Side-chain replacements in a minibinder against glutaredoxin

The target is glutaredoxin from Bacillales.

Target sequence: MASEESKRLQSDHIEMILYGRPGCHLCDDVEEHIRRLAEEFPITYKVVDITLDMRLEEKYMFTIPVVEINGLEAFVSVDSVVTEEELRLYLQEKMGKCE

Starting binder sequence: NRLKERVMELIVELLEQIAEAVKDDDVDFDPRYVARMLRKYLARNSINRVIKRIKSYIATNFGKRLTKKHLKLYERFKRRALALQ

Predicted starting complex, target first:
Amino acid sequence: MASEESKRLQSDHIEMILYGRPGCHLCDDVEEHIRRLAEEFPITYKVVDITLDMRLEEKYMFTIPVVEINGLEAFVSVDSVVTEEELRLYLQEKMGKCE
Amino acid sequence: NRLKERVMELIVELLEQIAEAVKDDDVDFDPRYVARMLRKYLARNSINRVIKRIKSYIATNFGKRLTKKHLKLYERFKRRALALQ
């Protein structure tokens, strides 16, 4: 039986999901921000193409790029698209450990 | 809701104007599909939220350079939609 401790040891790990689509230049910009931050923070991320799933498209078609961090929709693009510095500040505040 | 139906007519007009504006570009834009998705979104959201989300959609799907042209079309749509309220 697998230990519950092995699952809990991932609490400091940062999991990001970038919801976007092919041809979304602002989504590409945000992915580049995430890649640069992955050199500084323990980030694992994936990019989800919302056009491949009707439920995702209904939810996100008009708000991409959307960045989900550790299960929370931290940045939704309504008035502006998140910058690298906004992401960095968010991660620093959430982690609260490594300035 | 007759107000939302009128707004949807303006949305379709906007999407057709965008489609004409990008017809010679290498841009994958299907105005009928987008209209169907916006109709669903409008059914469950306020008109003001839909107006705002259309601006976001244009910004994310047509690049910074192309959005300048489309933002002019958007602003006319926005004024007409707000005038219905």

All structures and binding effects described here are computed predictions, and none is an experimental measurement.

1. With the starting binder as our template, does it attach better after the replacements Lys52Ile/Thr60Lys? No, it is predicted to attach less well. On the binder's third helix, Lys52 rests against target Val78 and forms a salt bridge with Asp79, while binder Thr60 fits against target Cys24, Leu26 and Ile64. The new design cannot be placed reliably on the target. Losing a charge pair could hurt, as could putting a charge among nonpolar groups, but the two effects are not separated.

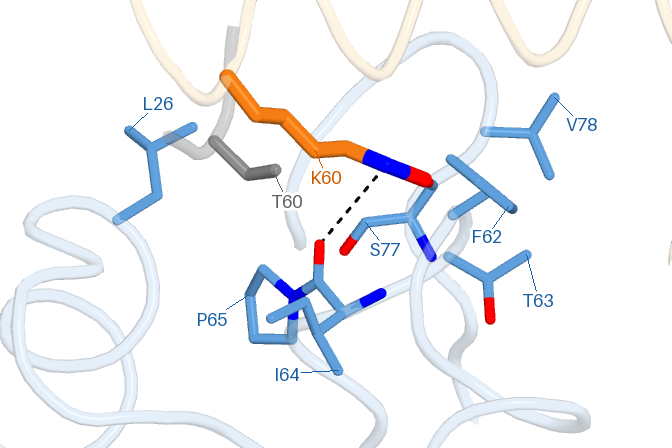
Thr60Lys near target Leu26, Ile64 and Pro65, with the old side chain gray, the new one orange and target residues blue. Dashes in these pictures mark polar contacts in a single prediction; the text counts only contacts that most of the models share.

2. Does Met37Trp leave binding intact? No, it impairs predicted binding. From the binder's second helix, Met37 lies across target Met54, Glu57, Glu58, Met61 and Phe62. No dependable bound structure emerges with tryptophan, whose rigid rings may be unable to follow the surface as methionine does.

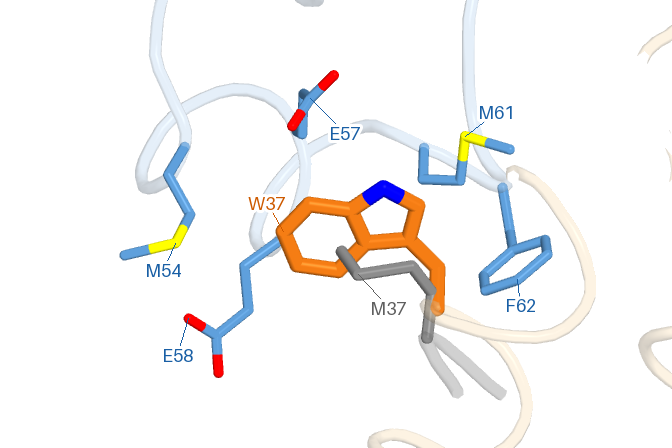
Met37Trp beside target Met54, Glu57, Glu58, Met61 and Phe62.

3. What is your call on Tyr33Leu: keep, cut, or indifferent? Cut; modelled binding worsens. Tyr33, also on the binder's second helix, hydrogen-bonds to target Glu57 and leans on both Glu57 and Met61. Leucine's placement is uncertain, but it lacks the hydroxyl and the ring's reach, and either could matter.

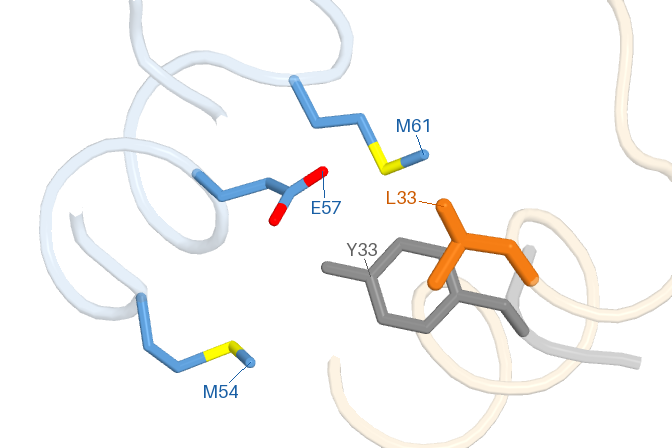
Tyr33Leu with target Met54, Glu57 and Met61.

4. Can you say whether the binder attaches better after Leu38Phe? It is expected to attach less well. The template's Leu38, on the second helix, touches target Phe62. Pairing two aromatic rings sounds attractive, yet the modelled complex becomes unreliable, perhaps because there is too little room.

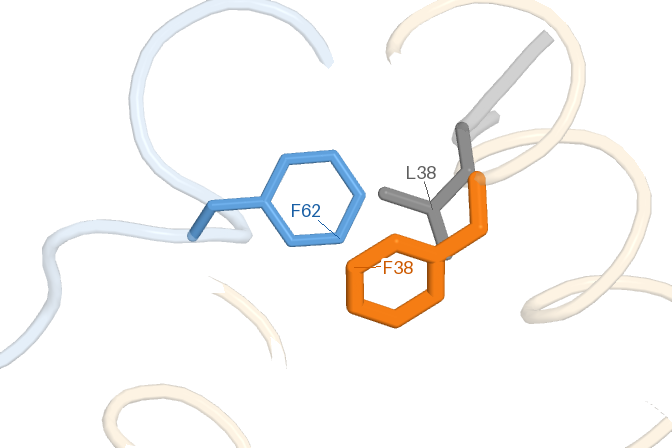
Leu38Phe next to target Phe62.

5. Does binding survive Leu38Tyr unharmed? No, it is predicted to suffer. Again the leucine that meets target Phe62 gives way to a ring, and no trustworthy arrangement results. Since the outcome is poorer with or without a hydroxyl, ring bulk is a plausible shared cause.

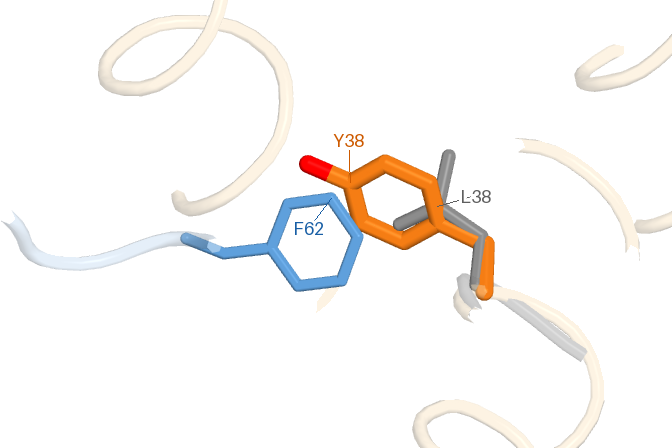
Leu38Tyr, overlaid on the template's bound position, beside target Phe62.

6. Would you keep Val34Trp/Met37Arg, cut it, or be indifferent? Cut it; computed binding worsens. On the binder's second helix, Val34 only grazes target Met61 and Phe62, while Met37 lies firmly against both. How this design would dock is unclear. Tryptophan may crowd the patch and arginine may be too polar for it, but neither is tested alone.

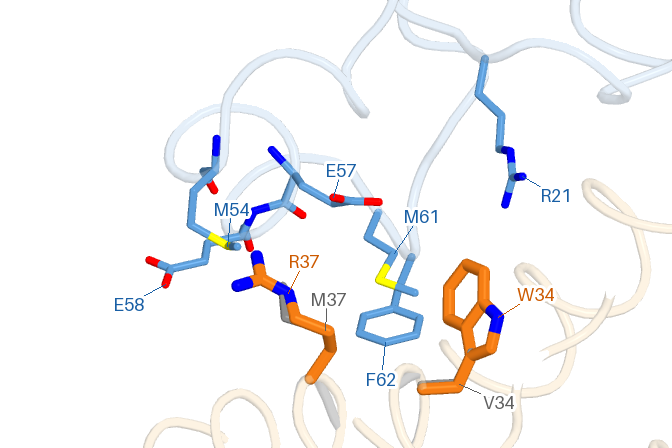
Val34Trp/Met37Arg, overlaid on the template's bound position, near target Glu58, Met61 and Phe62.

7. Is attachment better after Tyr57Asn? No, it is predicted to be poorer, so the starting binder remains the template. Its third-helix Tyr57 covers target Met61 and Phe62. The new contacts cannot be assigned with confidence, but a short, polar asparagine probably makes a poor cover for these hydrophobic side chains.

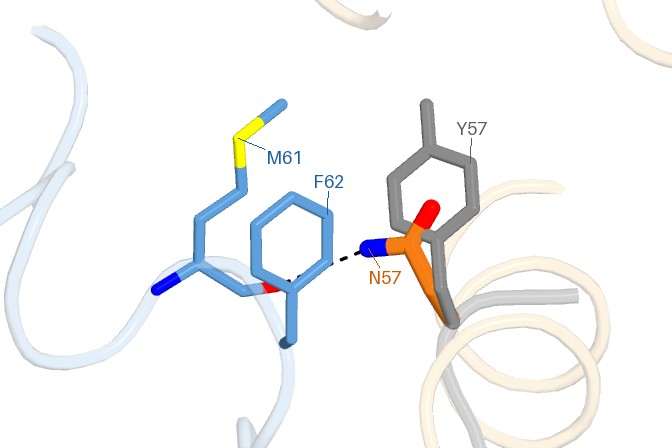
Tyr57Asn facing target Met61 and Phe62.

8. Does Arg53Met leave binding intact? Yes, and it greatly improves predicted binding, making this design the template. On the binder's third helix, arginine touches target Phe62, Thr63 and Val78; methionine retains Phe62 and Val78. An uncharged, flexible chain probably suits those nonpolar partners better. Elsewhere, binder Tyr41 gains hydrogen bonds to the backbone of target Glu58 and Lys59, and binder Arg49 reaches Val78, while binder Tyr33 loses its hydrogen bond to Glu57.

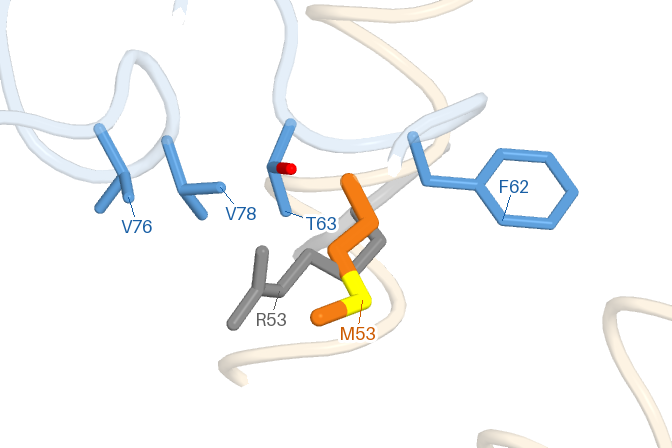
Arg53Met among target Phe62, Thr63, Val76 and Val78.

9. Keep, cut, or indifferent: which is it for Thr60Phe? Cut; predicted binding worsens. Of threonine's target partners, Cys24, Leu26 and Ile64, phenylalanine keeps only Leu26. Binder Ser56 also loses its hydrogen bond to the target's Ser77 backbone, and binder Asn61 stops resting on target Arg21. Although the second helix gains contacts, the ring seems too large to let the third sit as before.

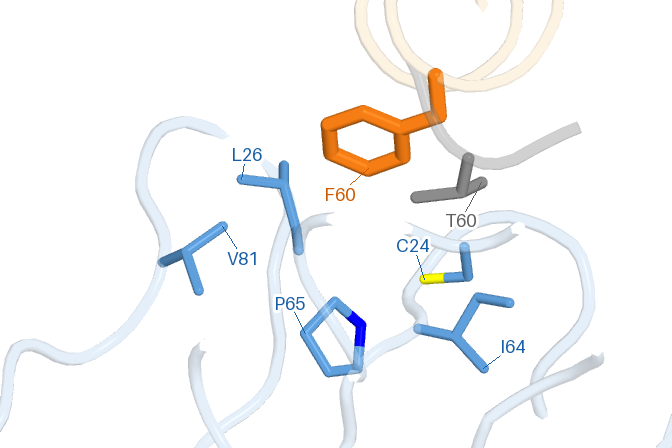
Thr60Phe near target Cys24, Leu26 and Ile64.

10. Does the binder hold on better with Leu38Val/Lys64Gln? No, its computed hold is weaker. Valine still touches target Phe62, but glutamine, on the binder's fourth helix, does not maintain lysine's contact with target His25. That loss may explain the result, though the shorter valine could contribute too.

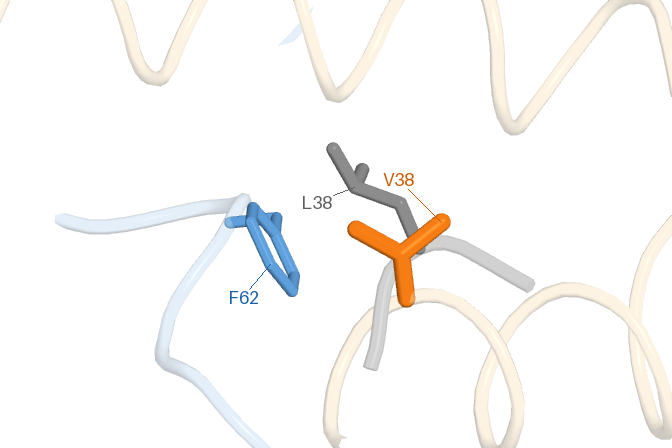
Leu38Val beside target Phe62.

11. Is binding preserved after Lys52Tyr/Tyr57Lys? No, it is predicted to be severely impaired, and the design finds no convincing seat on the target. One replacement removes the charge that pairs with target Asp79; the other substitutes a charged chain for the ring beside target Phe62. Both are plausible costs, and their shares are unknown.

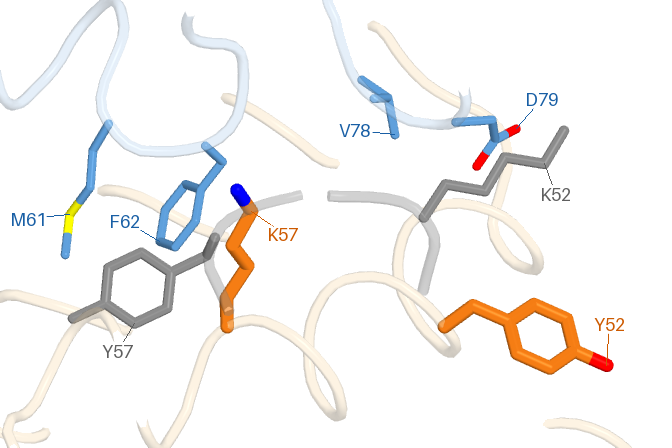
Lys52Tyr/Tyr57Lys with target Met61, Phe62, Val78 and Asp79.

12. How would you call Ser56Asn: keep, cut, or indifferent? Keep; modelled binding improves, and this becomes the template. From the binder's third helix, serine hydrogen-bonds to the backbone of target Ile64 and Ser77, whereas asparagine bonds to that of Phe62 and Ile64. Its longer side chain, with an amide that both donates and accepts, may match this backbone better. The gain comes despite binder Arg49 leaving target Val78.

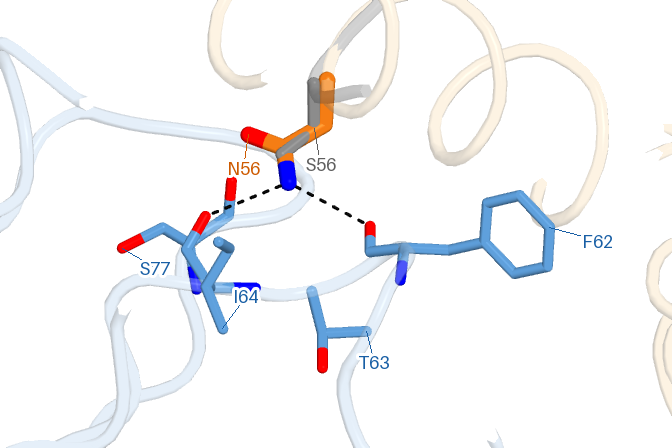
Ser56Asn alongside target Phe62, Thr63, Ile64 and Ser77.

13. Can you tell whether Tyr41Gln/Asn61His makes the binder attach better? It is predicted to attach about as before, and the template stays. Glutamine, on the second helix, still meets target Phe62 but drops tyrosine's hydrogen bonds to the Glu58 and Lys59 backbone. Histidine, on the third, keeps a hydrogen bond to target Arg21 without asparagine's packing there. Added contacts elsewhere with target Val78 and Met61 may compensate.

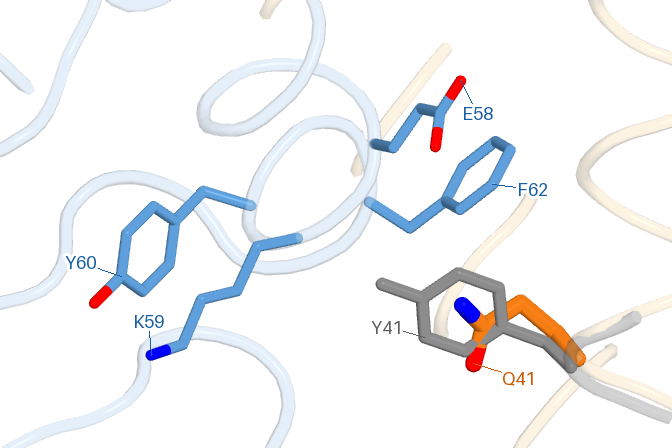
Tyr41Gln near target Glu58, Lys59, Tyr60 and Phe62.

14. Does Tyr41Gln alone leave binding intact? Yes, predicted binding is essentially untouched, and the replacement is not carried forward. The same backbone hydrogen bonds disappear while contact with target Phe62 persists. Binder Lys40 gains a salt bridge to target Glu58, and binder Asn56 settles against target Val78, possibly offsetting the loss.

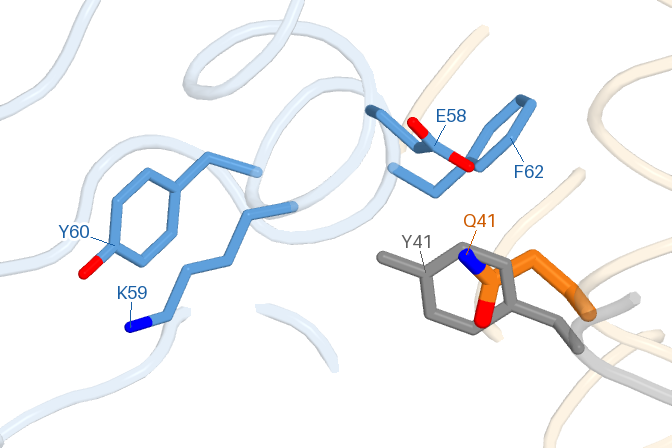
Tyr41Gln with target Glu58, Lys59, Tyr60 and Phe62.

15. What is your verdict on Met53Arg/Tyr57Trp: keep, cut, or indifferent? Cut; computed binding worsens sharply. Arginine adds target Thr63 and Val78 to the Phe62 contact that methionine makes in this template. Tryptophan keeps Phe62 and adds Met61, and binder Tyr33 regains its hydrogen bond to target Glu57. These extra contacts do not explain the decline. Design 8 suggests that restoring a charge at position 53 is costly, though tryptophan may share the blame.

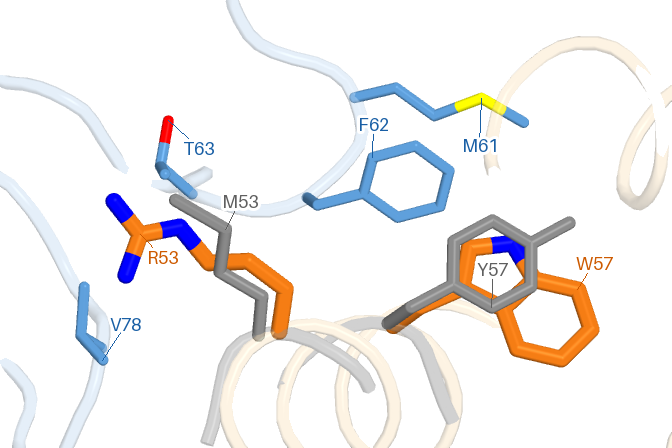
Met53Arg/Tyr57Trp facing target Met61, Phe62, Thr63 and Val78.

16. Does the binder attach better with Tyr41Phe? No, it is expected to attach about as before, so the template keeps tyrosine. Removing the hydroxyl removes the hydrogen bonds to the backbone of target Glu58 and Lys59, while the ring stays against Phe62. Together with the glutamine designs, this suggests those bonds bring little net benefit.

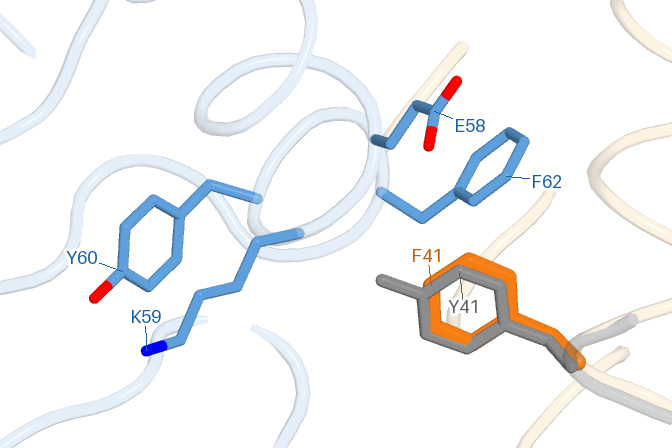
Tyr41Phe beside target Glu58, Lys59, Tyr60 and Phe62.

17. Does Ala59Lys/Gly63Ser preserve binding? Yes, and it improves predicted binding, so both replacements join the template. Ala59, on the binder's third helix, has no lasting target contact, whereas lysine reaches target Leu26, presumably using the hydrocarbon part of its chain. At binder loop position 63, neither glycine nor serine consistently touches the target. The new contact may help, or serine may steady the loop, but neither can be credited alone.

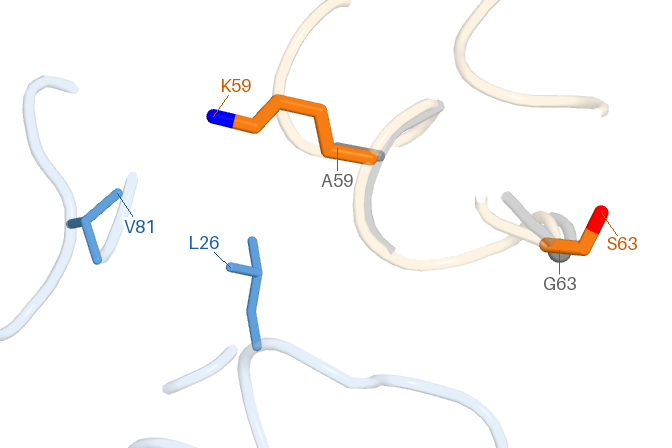
Ala59Lys/Gly63Ser with target Leu26 and Val81.

The best design overall carries Arg53Met/Ser56Asn/Ala59Lys/Gly63Ser. It is predicted to bind far better than the starting binder, and its interface is modelled with confidence.

Final binder sequence: NRLKERVMELIVELLEQIAEAVKDDDVDFDPRYVARMLRKYLARNSINRVIKMIKNYIKTNFSKRLTKKHLKLYERFKRRALALQ

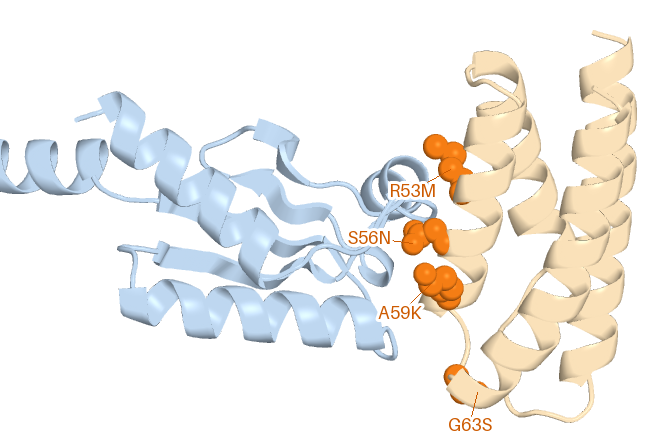
The whole final complex, with the target pale blue, the binder pale orange and side chains that differ from the start as orange spheres.

What, then, does this target want? The predictions favor a largely hydrophobic surround for target Phe62, supplied by binder Val34, Met37, Leu38, Tyr41, Met53 and Tyr57, with binder Tyr33 covering target Met61. The clearest preference is for methionine over arginine at binder position 53. Position 41 is tolerant, accepting tyrosine, phenylalanine or glutamine.

Around that core, they favor asparagine at binder position 56, which in the final complex hydrogen-bonds to the backbone of target Phe62, Ile64 and Ser77, and a compact threonine at 60 against target Cys24, Leu26 and Ile64. The favored design also pairs binder Lys52 with target Asp79, Lys59 with Leu26, Asn61 with Arg21 and Lys64 with His25, although their individual contributions are not isolated.

The predictions argue against bulky rings at binder positions 37, 38 and 60, against trading Tyr33 for leucine, and against short polar or charged chains at 57. They appear to reward fit and matching chemistry more than the mere addition of contacts.